# A nanobody against a lysozyme inhibitor LprI-like domain

The surface this nanobody covers is part helix and part loop. The helices present aliphatic side chains among polar and charged ones, while the neighbouring loop offers acidic residues and accessible backbone groups. This surface belongs to the target, a lysozyme inhibitor LprI-like N-terminal domain-containing protein from Pseudomonadota. All structures and effects on binding described here are computed, not measured.

Target sequence: MWALNFNKMNIRFITLFAGVLLCVTANAQTQADLNDDACATYQAADKKLNAVYQQVLKQHQDDVNFTAKLRKAQRAWLAFRDTELEAIYPAANKQVEYGSVYSMCNCLEQTALINQRIEQLSGWLDAEEGDVCQGSR

Starting nanobody: EVKLVESGGGLVQPGGSLRLSCAASGFKFGTSRMGWYRQTPGKQRDLVADILLEVVINYGDSVKGRFTISRDNTKNTVYLQMNSLKPEDTAVYYCARRRPRGYGSYYYWGQGTQVTVSS

A model of the two together, with the target as the first chain:
């Protein structure tokens, strides 16, 4: 699970005007803030996945048979990701069934799957002699 | 032969800074996942930071915002800039090359360099 760093409530300032009480502002996170943070993390992870995927394609660009099969594998992985999330959150109306946390949870799940895929793809970037199961990697 | 040689460790006061370097040879450096790990006696090695393609960077929670990993592919060198050092950062720091392997990873380790944060 990607570790979102949820900040705890911070210290506030109390400022008094002449006879007027100024409120201490608190930096408490709302559910909307948590949703935005999780989905920004997902978007960043998606960009990183694409960068790694494109680097593998670039590094192997002269092997047309491999790059065609890798593109097919990546399309299949995207379909897997989508159907996996549908299995986790199968209700037709996500907001009714899962409430306001759905966006945060969905983005966290997508980030976790993306990080696993980056790990898999990195195997094509770091070749090692002597691995009898290496294949094209 | 894969070779990783750390340097830059030492004794530093709390709040101070150090920069670790790891010179690498024997493999294709530019597309390898490189990282820094640390270990205190009696504990497992913990991830401090790792870097892939200069864009996929991960930090351990306790060092985020204080430590920065970087790499120079022209010098086959990975760096760890450590700022705002605390006594709990005291450990042996290891440079590593990590490769995915089945259900886990295969690591190549350097010899380690001691970092001690003490008054």
């Amino acid at each position: 699970m990607w570790a979102l760093n949820f900040n705890k409530m911070n210290i506030r300032f109390i400022t008094l005007f002449a006879g007027v009480l100024l409120c201490v502002t608190a930096n408490a996170q709302t559910q909307a803030d948590l949703n935005d943070d999780a989905c920004a993390t997902y978007q960043a992870a998606d960009k990183k996945l694409n960068a790694v995927y494109q680097q593998v394609l670039k590094q192997h660009q002269d092997d047309v048979n491999f790059t065609a099969k890798l593109r097919k594998a990546q399309r299949a992985w995207l379909a897997f990701r989508d159907t996996e999330l549908e299995a986790i959150y199968p209700a037709a109306n996500k907001q009714v069934e899962y409430g306001s946390v759905y966006s945060m949870c969905n983005c966290l799940e997508q980030t976790a799957l993306i990080n696993q895929r980056i790990e898999q793809l990195s195997g094509w970037l770091d070749a090692e002699e002597g691995d009898v199961c290496q294949g094209s990697r | 032969e894969v070779k990783l040689v750390e340097s830059g460790g030492g004794l530093v006061q709390p709040g101070g800074s150090l920069r670790l370097s790891c010179a690498a040879s024997g493999f294709k450096f530019g597309t390898s996942r490189m990282g820094w790990y640390r270990q205190t006696p009696g504990k497992q090695r913990d991830l401090v930071a790792d870097i892939l393609l200069e864009v996929v960077i991960n930090y351990g929670d306790s060092v985020k915002g204080r430590f920065t990993i970087s790499r120079d592919n022209t010098k086959n060198t990975v760096y760890l800039q450590m700022n705002s050092l605390k006594p709990e950062d005291t450990a042996v720091y290891y440079c590593a090359r990590r490769r995915p392997r089945g259900y886990g990873s295969y690591y190549y380790w350097g010899q380690g360099t001691q970092v001690t944060v003490s008054s």

Numbering runs sequentially along each chain and follows no antibody scheme. Each design is compared with its parent, the best design up to that point.

## Arg98Leu/Arg99Tyr

The first design replaces neighbouring arginines in the binder's CDR3. Arg98 forms a salt bridge with target Glu119, while Arg99 hydrogen-bonds to the backbone of Asp126 and lies against Asp126 and Glu128. The pair ranks worse and is dropped. No reliable binding geometry emerges. Losing positive charge beside an acidic surface may be responsible, but the swaps cannot be judged separately.

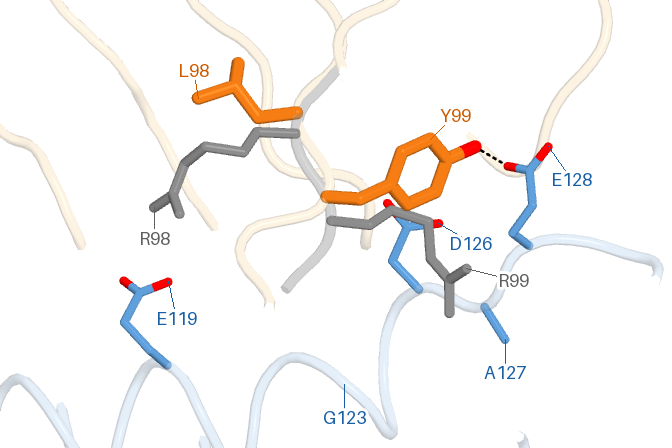
Arg98Leu/Arg99Tyr near target Glu119, Asp126 and Glu128, with old side chains gray, new ones orange and target residues blue. The close-ups each come from a single predicted structure, whose polar contacts are dashed; the description keeps to bonds found in a majority of the models.

## Ile57Pro

Binder Ile57, in CDR2, only grazes target Lys48. Proline here is predicted to strengthen binding, and this design becomes the parent. Pro57 is equally peripheral, but contacts shift elsewhere: binder Leu52 meets target Leu125, and Arg99 and Pro100 engage target Ala127, while CDR1 loses contacts with Leu125 and Asp126. Proline may act indirectly by restricting the backbone.

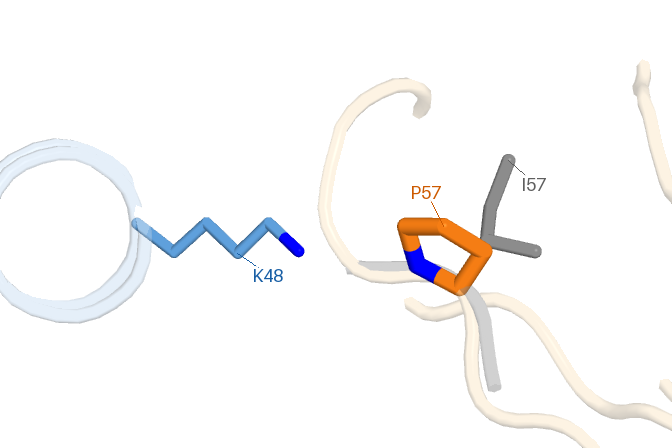
Ile57Pro beside target Lys48.

## Pro100Asn

In the parent's CDR3, Pro100 rests on target Gly123 and Ala127 and shares a backbone hydrogen bond with Glu128. With asparagine in its place, the design ranks far worse and is set aside. The complex cannot be modelled with confidence. In this parent, the loop may depend on proline's rigidity.

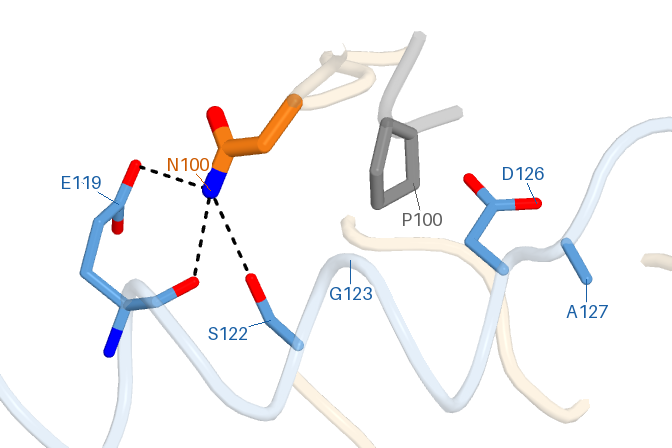
Pro100Asn with target Glu119, Gly123 and Ala127.

## Pro57Gln

Glutamine replaces the CDR2 proline that lightly brushes target Lys48. The swap is predicted to weaken binding greatly, so Pro57 stays. The binder's placement becomes uncertain. So marginal a contact cannot explain the loss, which suggests an effect on the nanobody's own conformation.

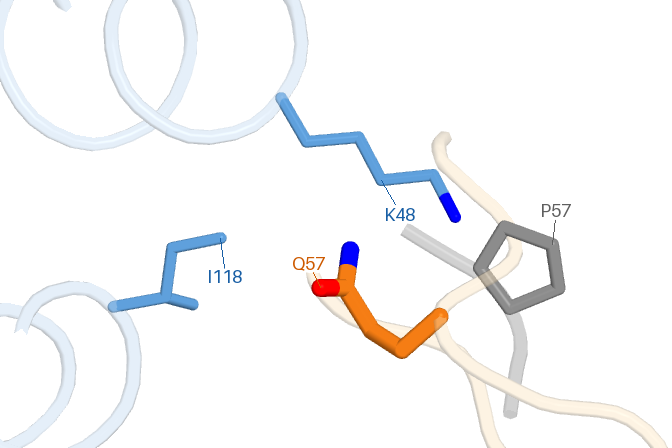
Pro57Gln near target Lys48 and Ile118.

## Arg99His

This swap puts histidine at binder Arg99, which now forms salt bridges with target Asp126 and Glu128 and hydrogen bonds to the backbone of Asp126 and Ala127. It ranks far worse, and the parent stands. There is no dependable model of its contacts. A short, mostly neutral ring probably cannot reproduce arginine's interactions and may fit the loop poorly.

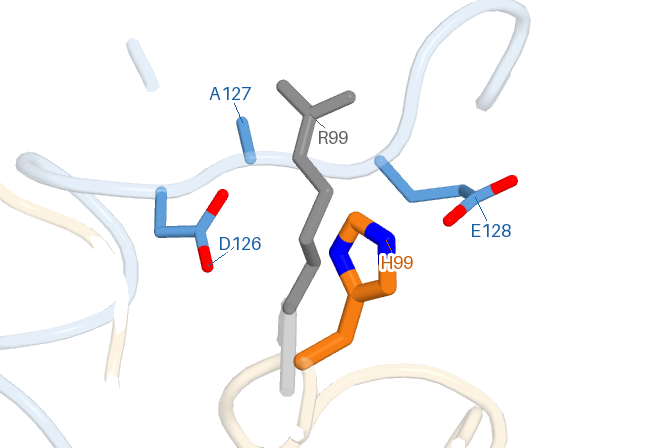
Arg99His against target Asp126, Ala127 and Glu128.

## Arg99Ile

The same arginine, with its bonds to the acidic loop, is exchanged for isoleucine. This design ranks better and is carried forward. Ile99 lies along target Asp126, Ala127 and Glu128. Binder Thr31 regains its hold on target Leu125 and Leu52 meets target Ser122, although Pro100 loses its earlier contacts. Shape seems to matter more than charge at position 99, with a branched aliphatic group fitting where histidine does not.

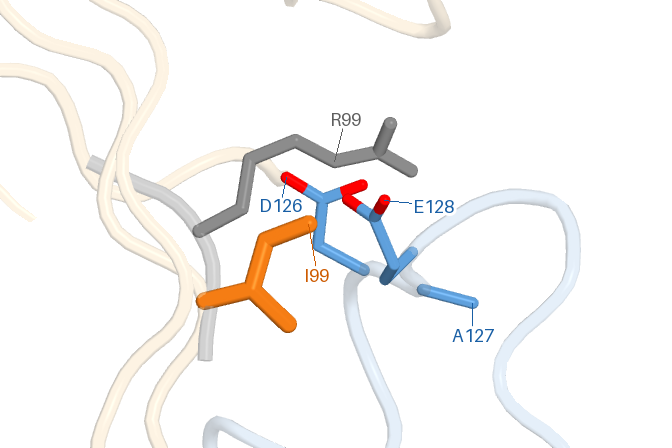
Arg99Ile against target Asp126, Ala127 and Glu128.

## Arg98Lys

Lysine preserves the charge of binder Arg98, the salt-bridge partner of target Glu119. Predicted binding weakens sharply, and arginine is retained. Lys98 still makes the bridge, while binder Thr31 loses target Gln55 and Arg101 parts from target Arg137. These changes do not readily explain so large a drop, though arginine's broader, longer-reaching end group may position CDR3 better.

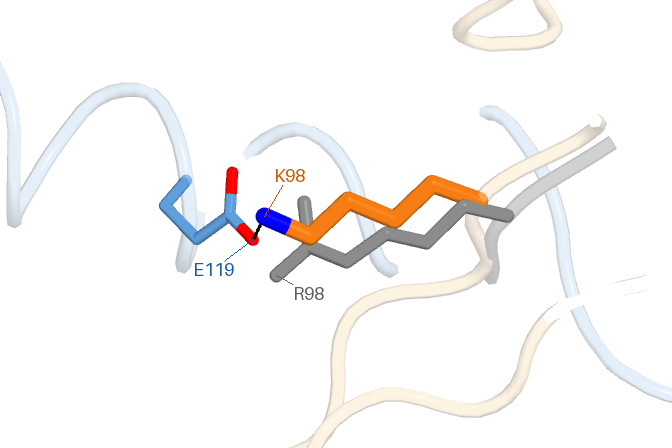
Arg98Lys opposite target Glu119.

## Arg97Ala

In CDR3, Arg97 pairs with target Asp126 and hydrogen-bonds to the backbone of Ala127. Cut back to alanine, it gives a design that ranks far worse and is discarded. No trustworthy complex is obtained. A methyl group can make neither interaction, so Arg97 probably anchors the binder to the loop.

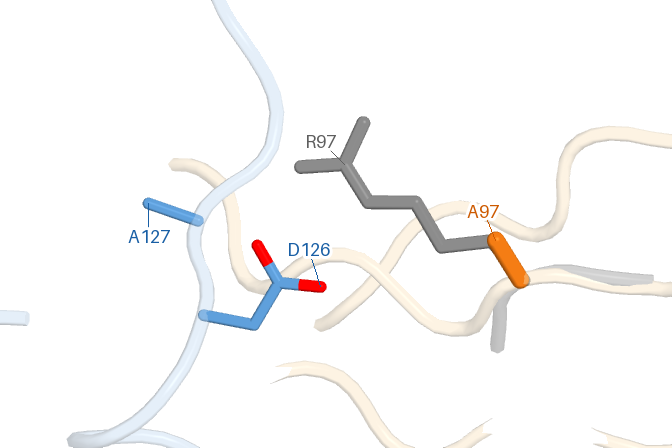
Arg97Ala laid onto the parent's pose, with target Asp126 and Ala127.

## Ser32Glu/Arg98Gln

This design changes both Ser32 in CDR1, which hydrogen-bonds to target Asp126, and binder Arg98, which pairs with target Glu119. Together the swaps are predicted to weaken binding severely, and neither is kept. The new contacts cannot be placed reliably. Glutamate may repel Asp126 and glutamine cannot form a salt bridge, but the share of each is unknown.

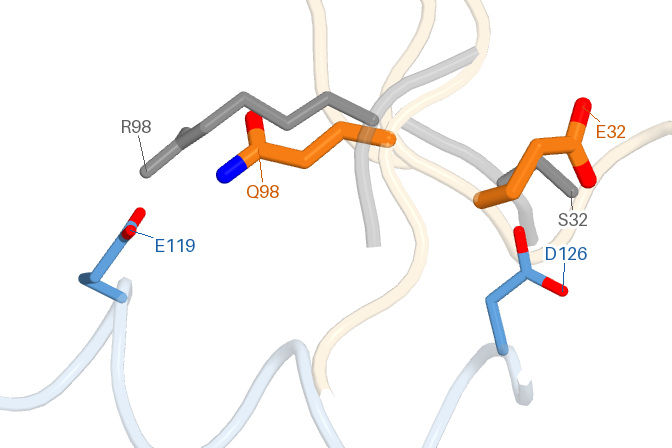
Ser32Glu/Arg98Gln laid onto the parent's pose, with target Glu119 and Asp126.

## Ser32Gly

Glycine removes the side chain of binder Ser32, the hydrogen-bond partner of target Asp126. The result ranks far worse, leaving the parent unchanged. Gly32 makes only glancing contact with target Leu125 and Asp126. The cost could come from the missing side chain or from added flexibility in CDR1.

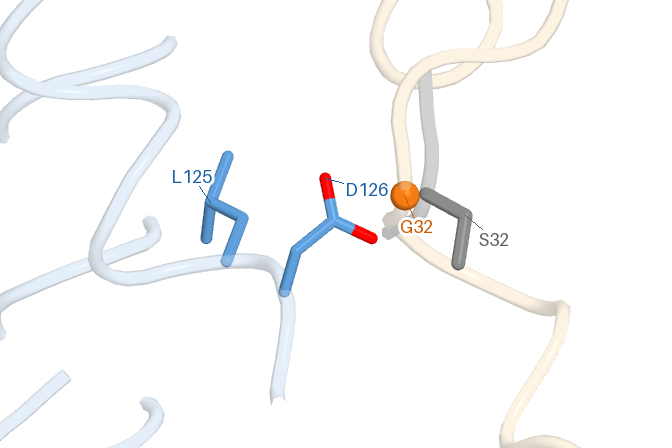
Ser32Gly beside target Leu125 and Asp126.

## Thr31Met

Methionine takes the place of Thr31 in CDR1, which sits against target Gln55 and Leu125 and hydrogen-bonds to the latter's backbone. Predicted binding is essentially unchanged, and threonine stays. Met31 also reaches target Gln59 but lacks the hydrogen bond, and binder Leu52 loses touch with Leu125. The gains and losses plausibly cancel.

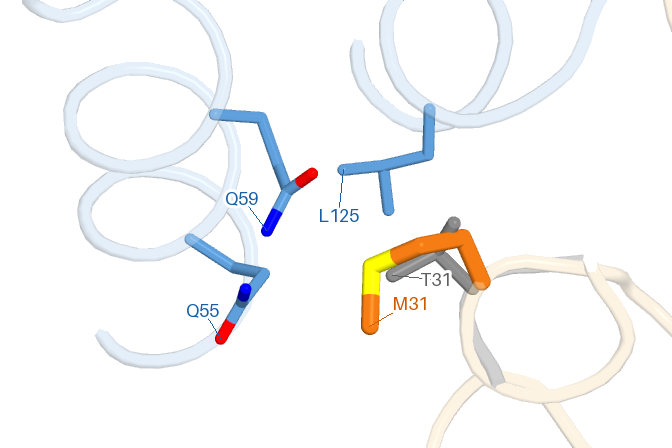
Thr31Met with target Gln55, Gln59 and Leu125.

## Ser32Ala/Pro100Asn

Binder Ser32, bonded to target Asp126, becomes alanine, and Pro100, now resting on target Glu119 and Ser122, becomes asparagine. The combination ranks better and is the new parent. Ala32 scarcely reaches Asp126, while Asn100 lies against Glu119 and hydrogen-bonds to its backbone. Binder Tyr103 gains contact with target Asp131, and Ile99 loses target Ala127.

The serine hydroxyl is thus dispensable here, which points to flexibility as glycine's problem. Since Pro100Asn alone ranks far worse in an earlier parent, its effect appears to depend on context, perhaps Ile99 or Ala32. Neither swap can take sole credit.

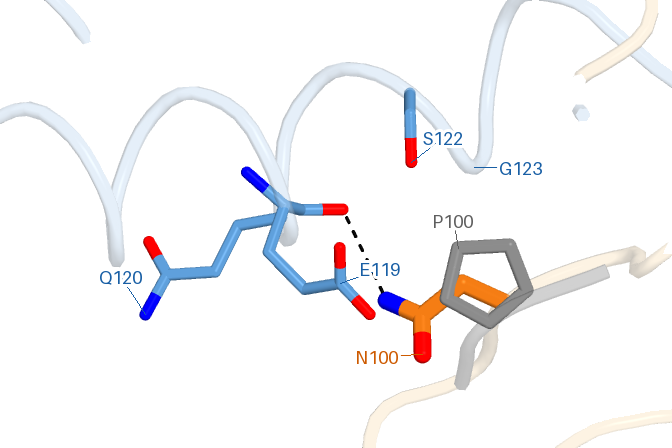
Pro100Asn near target Glu119, Gln120, Ser122 and Gly123.

## Asn100Lys

Lysine is next placed at binder Asn100, which bonds to the backbone of target Glu119. A large loss of binding is predicted, so asparagine remains. The model settles on no convincing arrangement. Despite the nearby acid, this site may have room only for a compact residue.

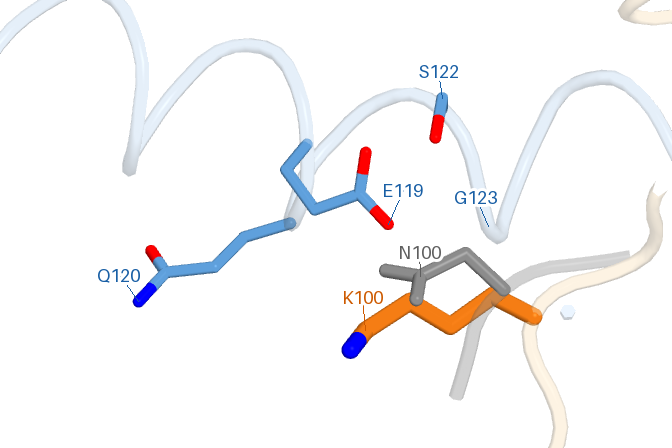
Asn100Lys near target Glu119, Gln120, Ser122 and Gly123.

## Tyr103Val/Tyr106Phe

Both of these CDR3 tyrosines touch and hydrogen-bond to target Asp131, with Tyr103 also contacting target Cys133 and Tyr106 target Glu128. Swapping them for valine and phenylalanine ranks far worse, and the design is abandoned. Val103 has no stable contact, Phe106 keeps only Glu128, and binder Arg101 loses its bond to the backbone of target Gly123. Disengagement from Asp131 is a likely cause, though neither swap is isolated.

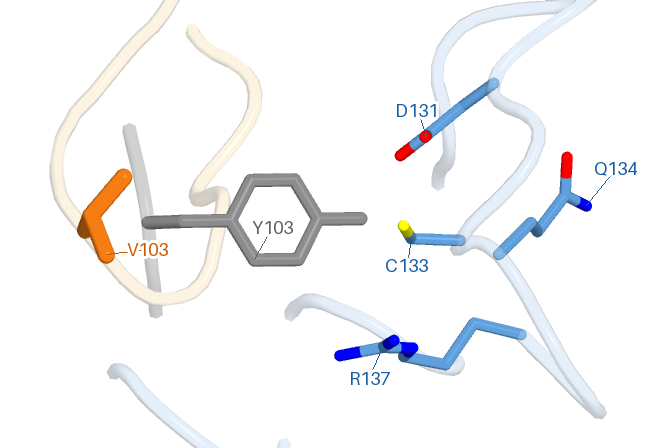
Tyr103Val with target Asp131, Cys133 and Arg137.

## Arg33Thr/Pro57Ile/Tyr106Ile

This design alters every CDR. Binder Arg33 forms a salt bridge with target Glu119, Pro57 skims target Lys48, and Tyr106 contacts target Glu128 and Asp131. The set is predicted to strengthen binding, and all three swaps are carried forward. Thr33 just reaches target Ser122, Ile57 has no persistent partner, and Ile106 rests on Glu128. Binder Leu53 gains target Leu125 and Ile99 regains Ala127, while Leu52 loses its packing on the helices. This repacking may outweigh the lost polar bonds, but the contacts single out no cause.

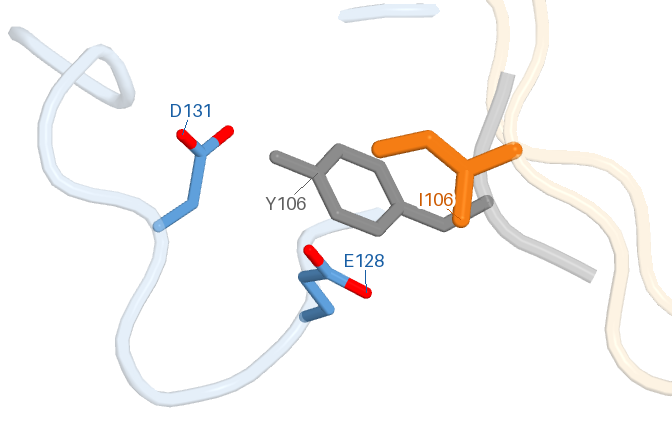
Tyr106Ile beside target Glu128 and Asp131.

## Ile99Arg

Arginine returns in place of binder Ile99, which lies along target Asp126, Ala127 and Glu128. The reversion ranks worse, and isoleucine is kept. Arg99 bonds to the backbone of Asp126 and forms a salt bridge with Asp131, but binder Arg101 loses target Gly123 and Ile106 loses Glu128. The longer side chain may disturb its neighbours, consistent with fit outweighing charge here.

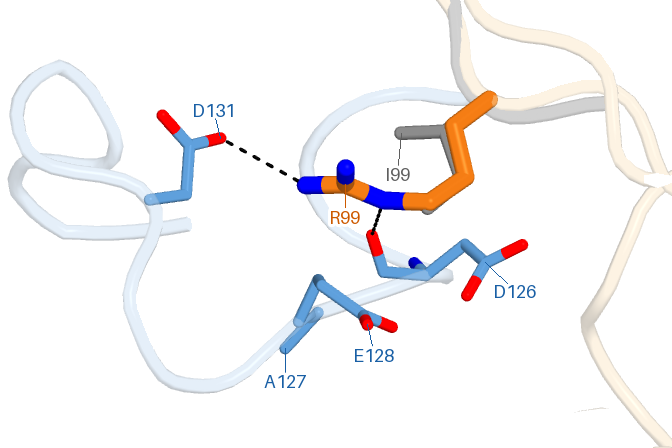
Ile99Arg with target Asp126, Ala127, Glu128 and Asp131.

## What the target asks of a binder

The best design overall comes from Arg33Thr/Pro57Ile/Tyr106Ile and ranks far better than the start. With position 57 back to isoleucine, its net changes are Ser32Ala/Arg33Thr/Arg99Ile/Pro100Asn/Tyr106Ile, and its interface is modelled with confidence.

Final nanobody: EVKLVESGGGLVQPGGSLRLSCAASGFKFGTATMGWYRQTPGKQRDLVADILLEVVINYGDSVKGRFTISRDNTKNTVYLQMNSLKPEDTAVYYCARRINRGYGSIYYWGQGTQVTVSS

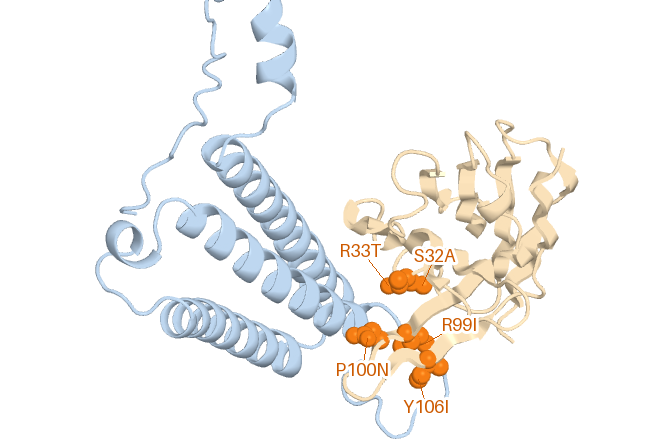
The final complex, with the target pale blue, the binder pale orange and side chains that differ from the start as orange spheres.

The predictions favor an interface led by CDR3, with positive charge at particular sites: binder Arg97 against target Asp126, and Arg98 against target Glu119. Binder Arg101 and Tyr108, never varied, engage target Asp131 and Glu128 respectively. At position 99, branched, nonpolar isoleucine is preferred despite the acidic surroundings. Position 100 suits a compact residue, proline or asparagine depending on context. On the helices, binder Thr31 and Leu53 cover target Gln55 and Leu125, and Val56 meets target Ile118. Position 31 also accepts methionine, and position 32 suits a small side chain.

The predictions argue against replacing Arg97 with alanine or Arg98 even with lysine, and against Gly32, Gln57, His99, Lys100 or the joint removal of Tyr103 and Tyr106. The final design carries fewer arginines than the start, so on this acidic surface the predictions favor well-placed charge and close fit over added positive charge.